Designing a nanobody against an arthropod DUF7041 domain-containing protein

A histidine on a helix lies at the heart of the modelled binding site on this target, a DUF7041 domain-containing protein from Arthropoda. Its ring can both form hydrogen bonds and lie against other side chains, and the surrounding site mixes polar and hydrophobic residues.

Target sequence: MKEPSDSSDGKAVSHFEVSRIAVKVPPFWRENPAIWFLQLESQFITNGIVQDSTKYHTVVASVETEILSQVSDIITSPPNNDMYKTLKKRLINIFSDSEERRLKKLLQDA

Starting nanobody (VHH) sequence: EVQLVESGGGVVQPGGSLRLSCVASRIAVSTSVMAWYRQTPGNQRDWLATIYRNGRTAYADSVKGRFTVSRDNAKNTVYLQMNSLRPEDTALYYCRDLLRGYWGQGTLVTVSS

All structures and effects described here come from computation rather than experiment. Residues are numbered sequentially along each chain, not by an antibody scheme.

That histidine, target His57, initially hydrogen bonds with binder Trp47 and Thr50, and through its backbone with binder Tyr37. The binder's CDR2 reaches the target's Thr76, Pro78 and Asn80, while CDR3 covers target Val60 and Ile75. Each variant makes substitutions in the current lead, the best binder so far, beginning with the starting design.

Tyr52Glu/Tyr59Asn/Arg100Asn replaces two CDR2 tyrosines and a CDR3 arginine. Tyr52 rests on target Pro78, the Tyr59 backbone hydrogen bonds to target Gln51, and Arg100 grazes target Thr65 and Leu68. The variant is predicted to bind far worse, and no reliable pose emerges. Putting a charge where an aromatic ring meets proline is one plausible cause.

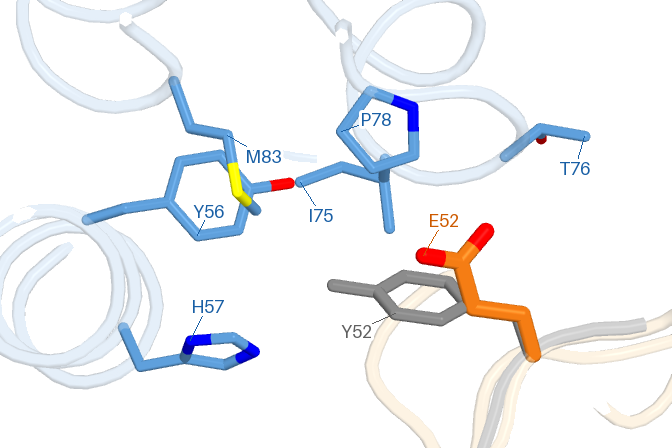
Tyr52Glu is overlaid on the lead's pose near target His57, Pro78 and Met83, with the old side chain gray, the new one orange and target residues blue. Throughout, dashed lines are the polar contacts of just the one model drawn; the text follows the consensus of the predictions, so the two can differ.

Tyr52Lys/Arg56Ser alters the same tyrosine along with CDR2 Arg56, which hydrogen bonds to target Asn80. The modelled interface deteriorates sharply, and the binder cannot be placed with confidence. Position 52 may suit neither charge, although both have been tried only alongside other substitutions.

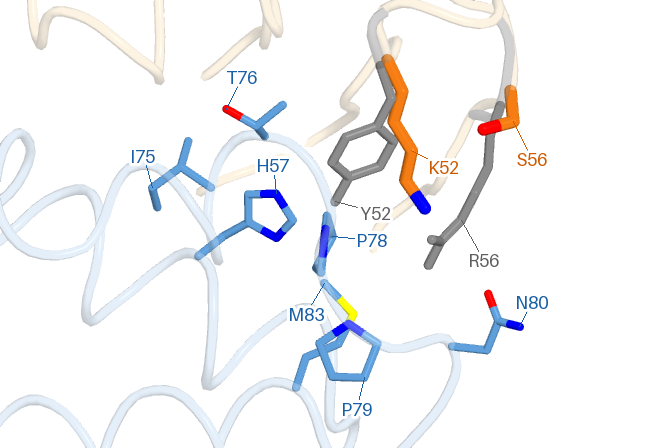
Tyr52Lys/Arg56Ser is overlaid on the lead's pose near target His57, Pro78 and Asn80.

Met34Ile/Thr57Leu changes one residue in CDR1 and one in CDR2, neither in steady contact with the target. The pair is predicted to strengthen binding, and this variant becomes the current lead. The new side chains make no lasting contact either, but binder Tyr52 gains a hydrogen bond to target His57, and binder Arg56 gains one to the backbone of target Pro79. The effect is probably indirect, perhaps through the way CDR2 sits.

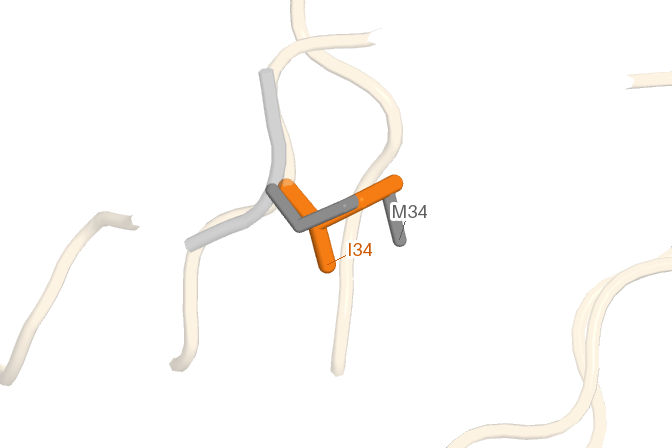
Met34Ile is shown with no target residue close enough to draw.

Arg56Lys/Leu57Thr restores threonine at binder position 57, which makes no steady contact, and replaces an arginine now bonded to target Asn80 and the backbone of Pro78 and Pro79. This is expected to reduce affinity. Lysine keeps only the Asn80 bond, the pose shifts, and binder Thr50 stops packing against target His57. Lysine probably cannot bridge several acceptors as arginine does, though the reversion may also contribute.

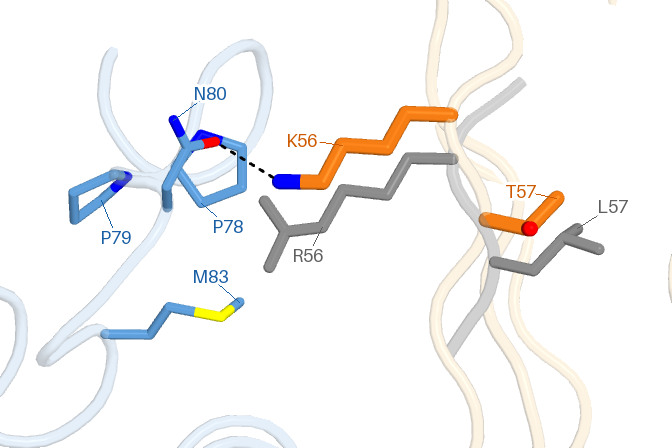
Arg56Lys/Leu57Thr appears beside target Pro78, Pro79, Asn80 and Met83.

Val33Ile/Leu98Glu/Leu99Asn involves CDR1 Val33, which lies against target Ile75, and the CDR3 leucines, with Leu98 on target Val60 and Leu99 on target Ile75 and Thr76. Predicted binding is much weaker, with no dependable pose. A likely reason is the cost of burying a carboxylate and an amide against a largely nonpolar surface.

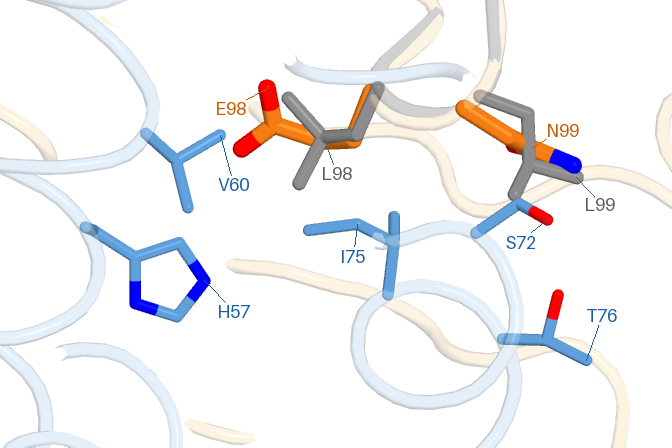
Leu98Glu/Leu99Asn is overlaid on the lead's pose near target Val60, Ile75 and Thr76.

Val33Tyr/Arg56Lys enlarges the residue on target Ile75 and replaces the arginine bonded to the target's Pro78 to Asn80 loop. The combination is predicted to destabilize the complex. Tyr33 lies against target Thr76 and bonds to its backbone, but Lys56 only brushes target Asn80. Binder Tyr52 loses its bond to target His57 and binder Arg53 leaves Thr76, so the losses seem to outweigh the gain.

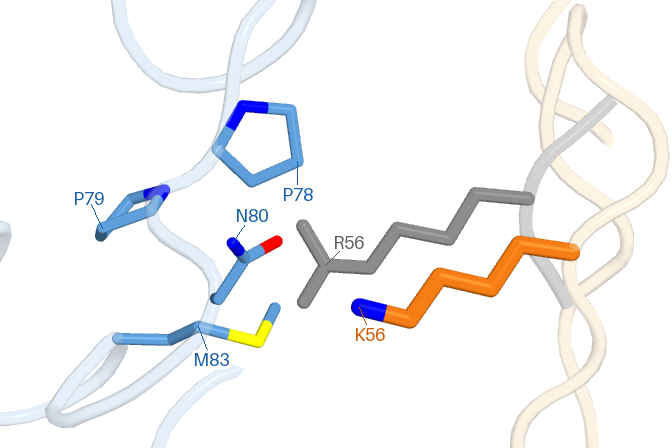
Arg56Lys is drawn with target Pro78, Pro79, Asn80 and Met83.

Arg56Tyr/Arg100Leu removes both that loop-binding arginine and the one skimming target Thr65. The modelled interface deteriorates greatly. The pose shifts, the new tyrosine finds no steady partner, and Leu100 stays at the fringe of Thr65. Lost hydrogen bonds probably contribute, and the loss of positive charge may too.

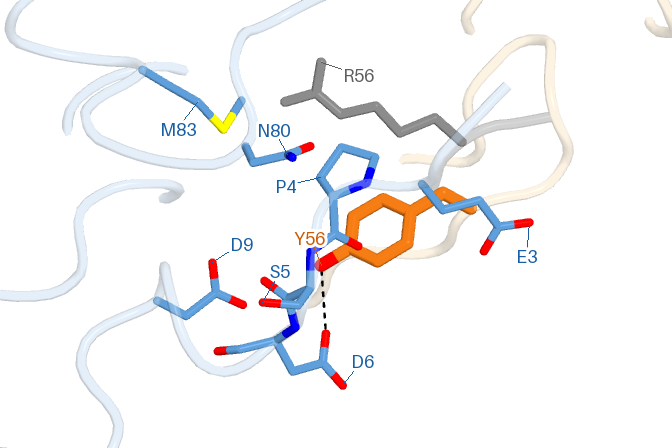
Arg56Tyr is shown with target residues including Glu3, Asp6, Asp9 and Asn80.

In CDR3, Leu99Val/Gly101Met shortens the leucine on target Ile75 and Thr76 and adds a side chain where glycine lightly meets target Thr65 and Leu68. The variant is predicted to bind worse. Met101 packs against target Thr65, Leu68 and Ile75, but Val99 keeps only Thr76, and binder Tyr37 loses its bond to the target His57 backbone. The added packing apparently fails to repay what is lost.

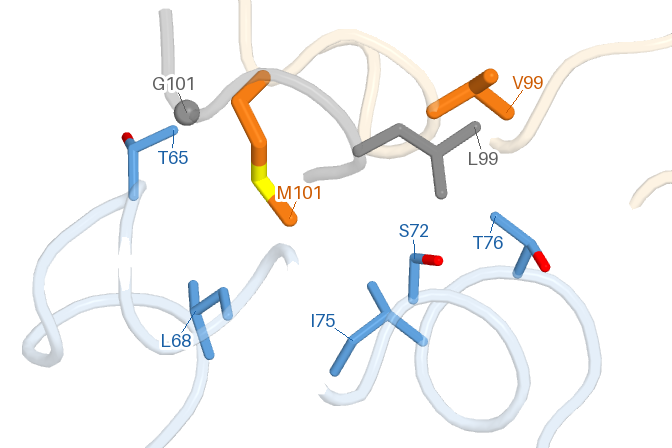
Leu99Val/Gly101Met appears with target Thr65, Leu68, Ile75 and Thr76.

Thr50Val/Tyr59Arg/Gly101Leu changes the same glycine, the tyrosine whose backbone binds target Gln51, and CDR2 Thr50, which both bonds to and lies against target His57. A large drop in affinity is expected. In a shifted pose, Arg59 keeps the backbone bond, Leu101 meets target Thr65 and Leu68, and binder Arg53 gains bonds to target Ser77 and the Thr76 backbone. However, Val50 touches His57 without a hydroxyl to bond with, and binder Leu99 leaves target Ile75. Either loss could be responsible.

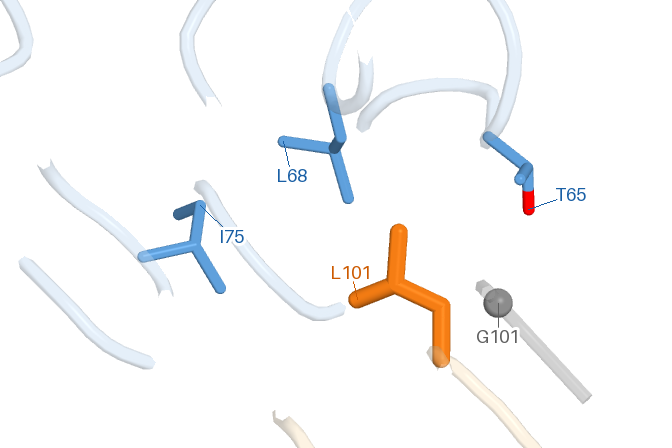
Gly101Leu is drawn beside target Thr65, Leu68 and Ile75.

Ala28Thr/Arg56Phe/Ala58Leu replaces a CDR1 alanine with no steady contact, the loop-binding arginine, and a CDR2 alanine that just reaches target Ser53. Predicted binding is about the same, so the current lead stays. The pose shifts, Thr28 and Phe56 have no steady partners, and binder Tyr52 loses its bond to target His57. Leu58 settles on target Met83, which may offset the missing hydrogen bonds.

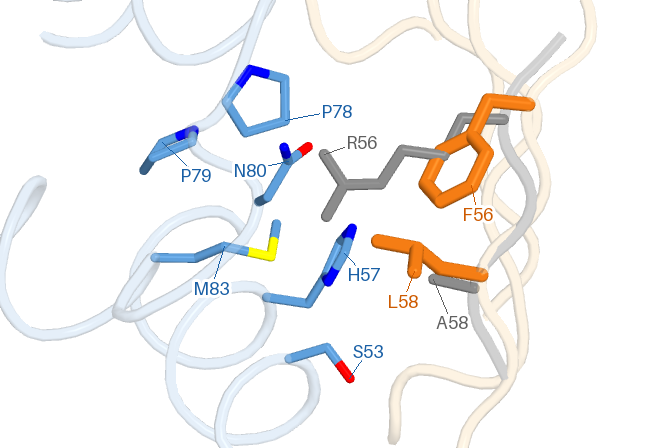
Arg56Phe/Ala58Leu is shown with target Ser53, Asn80 and Met83.

Tyr52Trp/Arg56Lys again replaces that arginine, together with the tyrosine that bonds to target His57 and rests on Pro78. The modelled interface improves, making this variant the current lead. Trp52 spreads across target His57, Thr76, Pro78 and Met83 and hydrogen bonds to the Ile75 backbone, whereas Lys56 only grazes target Pro79 and Asn80. The broad indole ring is the likelier source of the gain, although it is not tested alone.

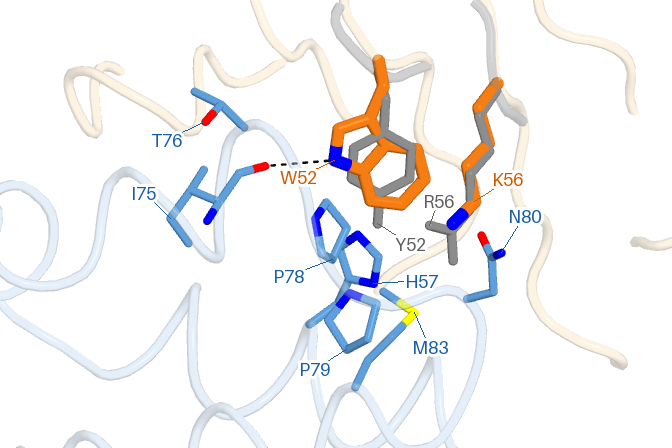
Tyr52Trp/Arg56Lys appears among target His57, Ile75, Thr76, Pro78, Asn80 and Met83.

Thr50Asn/Arg53Asn/Lys56Gln puts amides into CDR2, where Thr50 engages target His57, Arg53 lies on target Thr76, and Lys56 skims the target loop. These substitutions are predicted to weaken binding severely and leave the pose uncertain. Asparagine may fit poorly beside His57, or the two lost positive charges may matter.

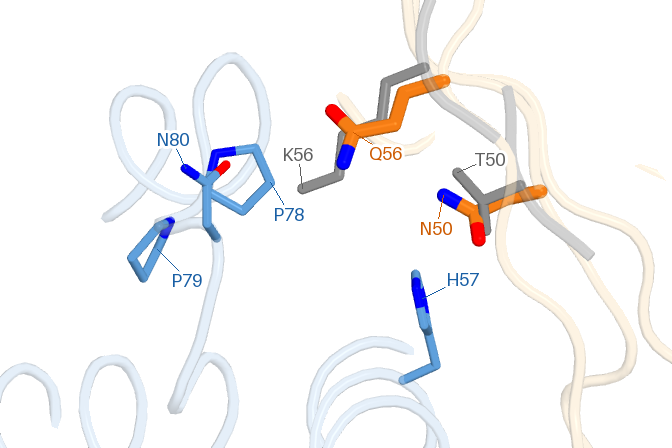
Thr50Asn/Lys56Gln is drawn with target His57, Pro78, Pro79 and Asn80.

Trp52Tyr/Ala58Asn reverts the tryptophan lying between target His57 and Pro78 and makes the alanine near target Ser53 polar. The variant is predicted to bind much worse. Tyr52 retains only Pro78, and Asn58 hardly reaches target Ser53 and Met83. The smaller ring presumably leaves surface uncovered that asparagine does not make up for.

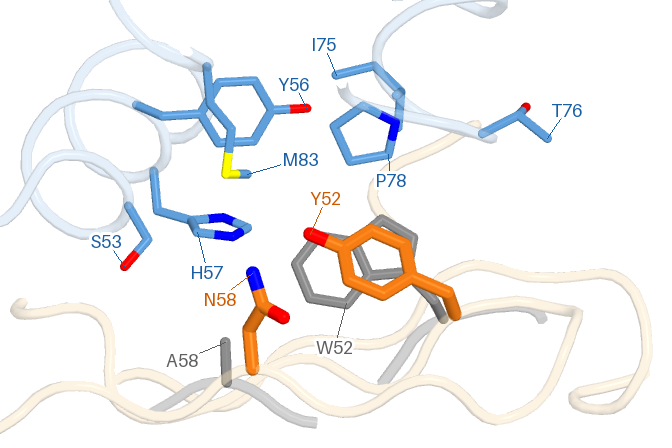
Trp52Tyr/Ala58Asn is shown near target Ser53, His57, Pro78 and Met83.

Thr31Ser/Ala58Leu/Leu98Gln changes a CDR1 threonine without steady contact, the alanine near target Ser53, and the leucine on target Val60. Together they are expected to enhance affinity, and the variant becomes the current lead. Leu58 again packs against target Met83, Ser31 has no steady partner, and Gln98 only brushes target His57, Val60, Leu68 and Ile75. The hydrophobic contact with methionine is the most visible explanation, but its share cannot be separated out.

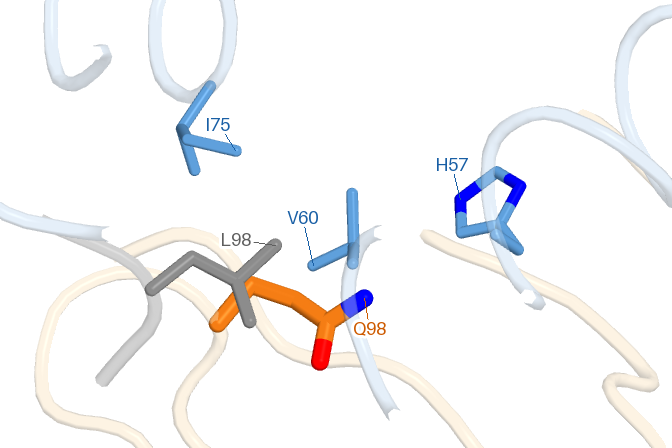
Leu98Gln appears beside target His57, Val60 and Ile75.

Leu58Thr/Gly101Phe exchanges the leucine on target Met83 and the glycine at the edge of target Leu68. It is predicted to destabilize the complex greatly. Phe101 lies against target Thr65 and Leu68, but Thr58 merely grazes target His57 and the pose shifts. Binder Thr50 loses its packing against His57, and binder Trp52 loses its hold on target Ile75 and Thr76. Bulk at position 101 may push the binder out of place, compounding the loss of the Met83 contact.

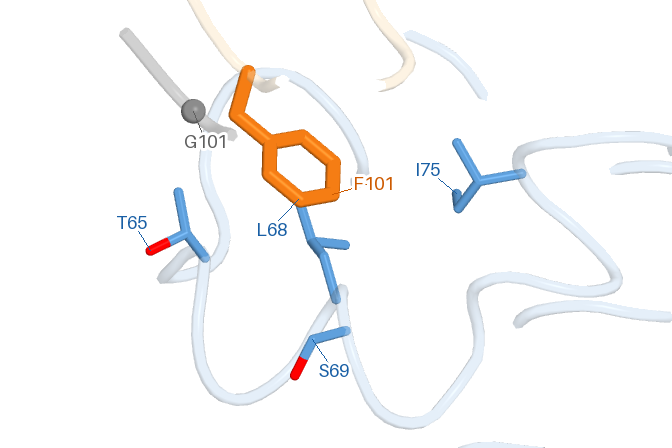
Gly101Phe is drawn with target Thr65, Leu68, Ser69 and Ile75.

Thr50Ser/Arg96Tyr trims the threonine on target His57 and replaces a CDR3 arginine bonded to the backbone of target Val60. Expected affinity is essentially unchanged, and the current lead is kept. Both new residues preserve those interactions, and Tyr96 adds packing against Val60. Elsewhere, binder Val33 gains contact with target Ile75, and binder Gln98 with His57 and Val60, while binder Gln44 and Leu99 lose their packing against target Val25 and Ser72 respectively. The changes appear to cancel.

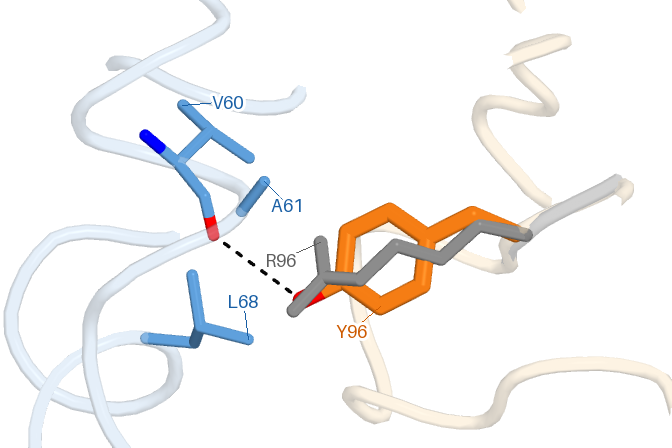
Arg96Tyr is shown beside target Val60, Ala61 and Leu68.

Arg53Gly/Lys56Glu/Arg100Ala replaces the arginine on target Thr76, the lysine now bonded to target Asn80, and the arginine skimming target Thr65 and Leu68. The modelled interface deteriorates severely, leaving no trustworthy pose. The large swing in charge could be the cause, as could a CDR2 loosened by glycine.

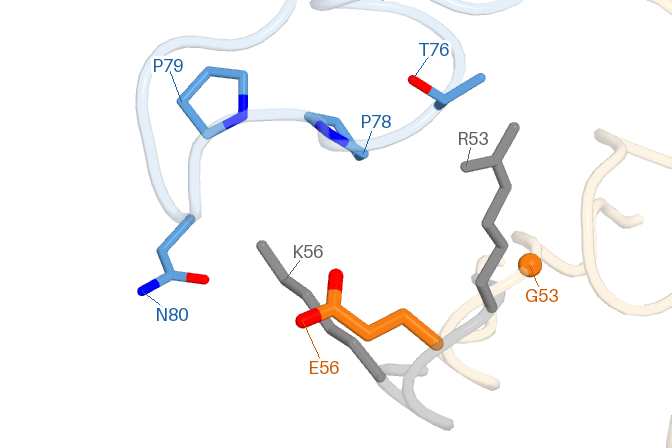
Arg53Gly/Lys56Glu is overlaid on the lead's pose near target Thr76, Pro78 and Asn80.

Arg53Pro/Arg100Glu changes the same two arginines, by target Thr76 and by Thr65 and Leu68, while keeping the lysine. This variant is predicted to bind far worse. It adopts a different pose, with Pro53 on target Ile21 and Glu100 just reaching target Arg20 and Gln51. Proline may distort CDR2, and the charge reversal may disfavor the original placement.

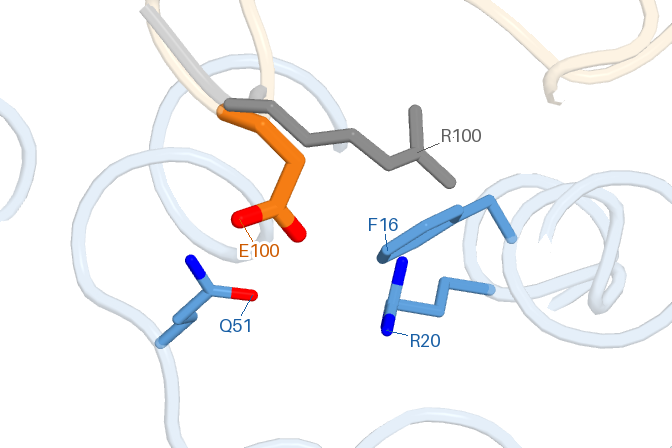
Arg100Glu appears with target Phe16, Arg20 and Gln51, with the lead overlaid on the variant's pose.

Trp52Tyr/Gln98Leu restores two starting residues, replacing the tryptophan spread between target His57 and Pro78 and the glutamine loosely facing target Val60. The reversion is predicted to weaken binding. Leu98 regains Val60, but Tyr52 holds only Pro78, and binder Leu99 leaves target Ser72. The result again suggests that the larger ring matters at position 52.

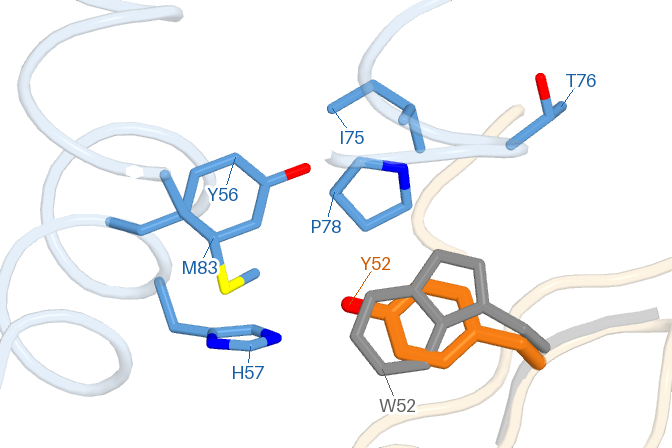
Trp52Tyr is drawn with target His57, Ile75, Thr76, Pro78 and Met83.

The best design overall carries Thr31Ser/Met34Ile/Tyr52Trp/Arg56Lys/Thr57Leu/Ala58Leu/Leu98Gln. It is predicted to bind far better than the starting nanobody, and its interface is modelled with confidence.

Final sequence: EVQLVESGGGVVQPGGSLRLSCVASRIAVSSSVIAWYRQTPGNQRDWLATIWRNGKLLYADSVKGRFTVSRDNAKNTVYLQMNSLRPEDTALYYCRDQLRGYWGQGTLVTVSS

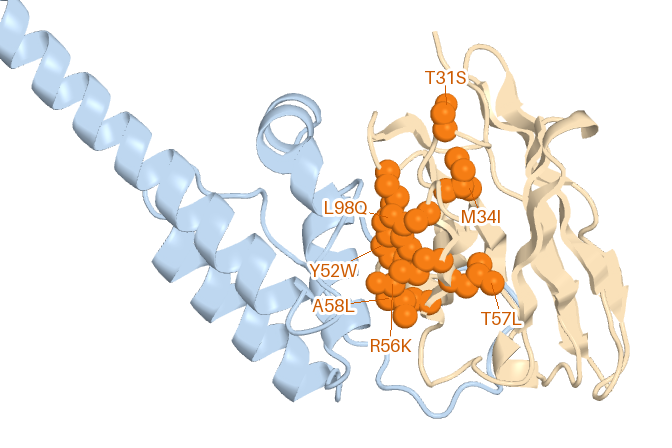
The whole final complex shows the target in pale blue and the binder in pale orange, with side chains that differ from the start as orange spheres.

The predictions favor a binder that surrounds target His57 with aromatic rings and a small hydroxyl group. That means Tyr37 and Trp47 in the framework, threonine or perhaps serine at position 50, and tryptophan at 52 to reach across to target Pro78. They also favor leucine at 58 against target Met83 and at 99 against target Ser72, Ile75 and Thr76. Hydrogen bonds from binder Tyr59 and Asp61 to target Gln51, and from position 96 to the target Val60 backbone, support this core, as does binder Trp103 lying on target Ala61. Binder Ile34 and Leu57 appear to help indirectly as a pair, while positions 56 and 98 can give up contacts when others are gained.

The warnings all come from combined substitutions, so each is an inference. In the binder, the predictions disfavor a charge at position 52, new glutamates in CDR2 or CDR3, smaller or polar replacements for Leu58 and Leu99, and removal of Arg53 or Arg100. They also favor keeping Gly101, since every larger residue tried there adds local packing while contacts elsewhere are lost.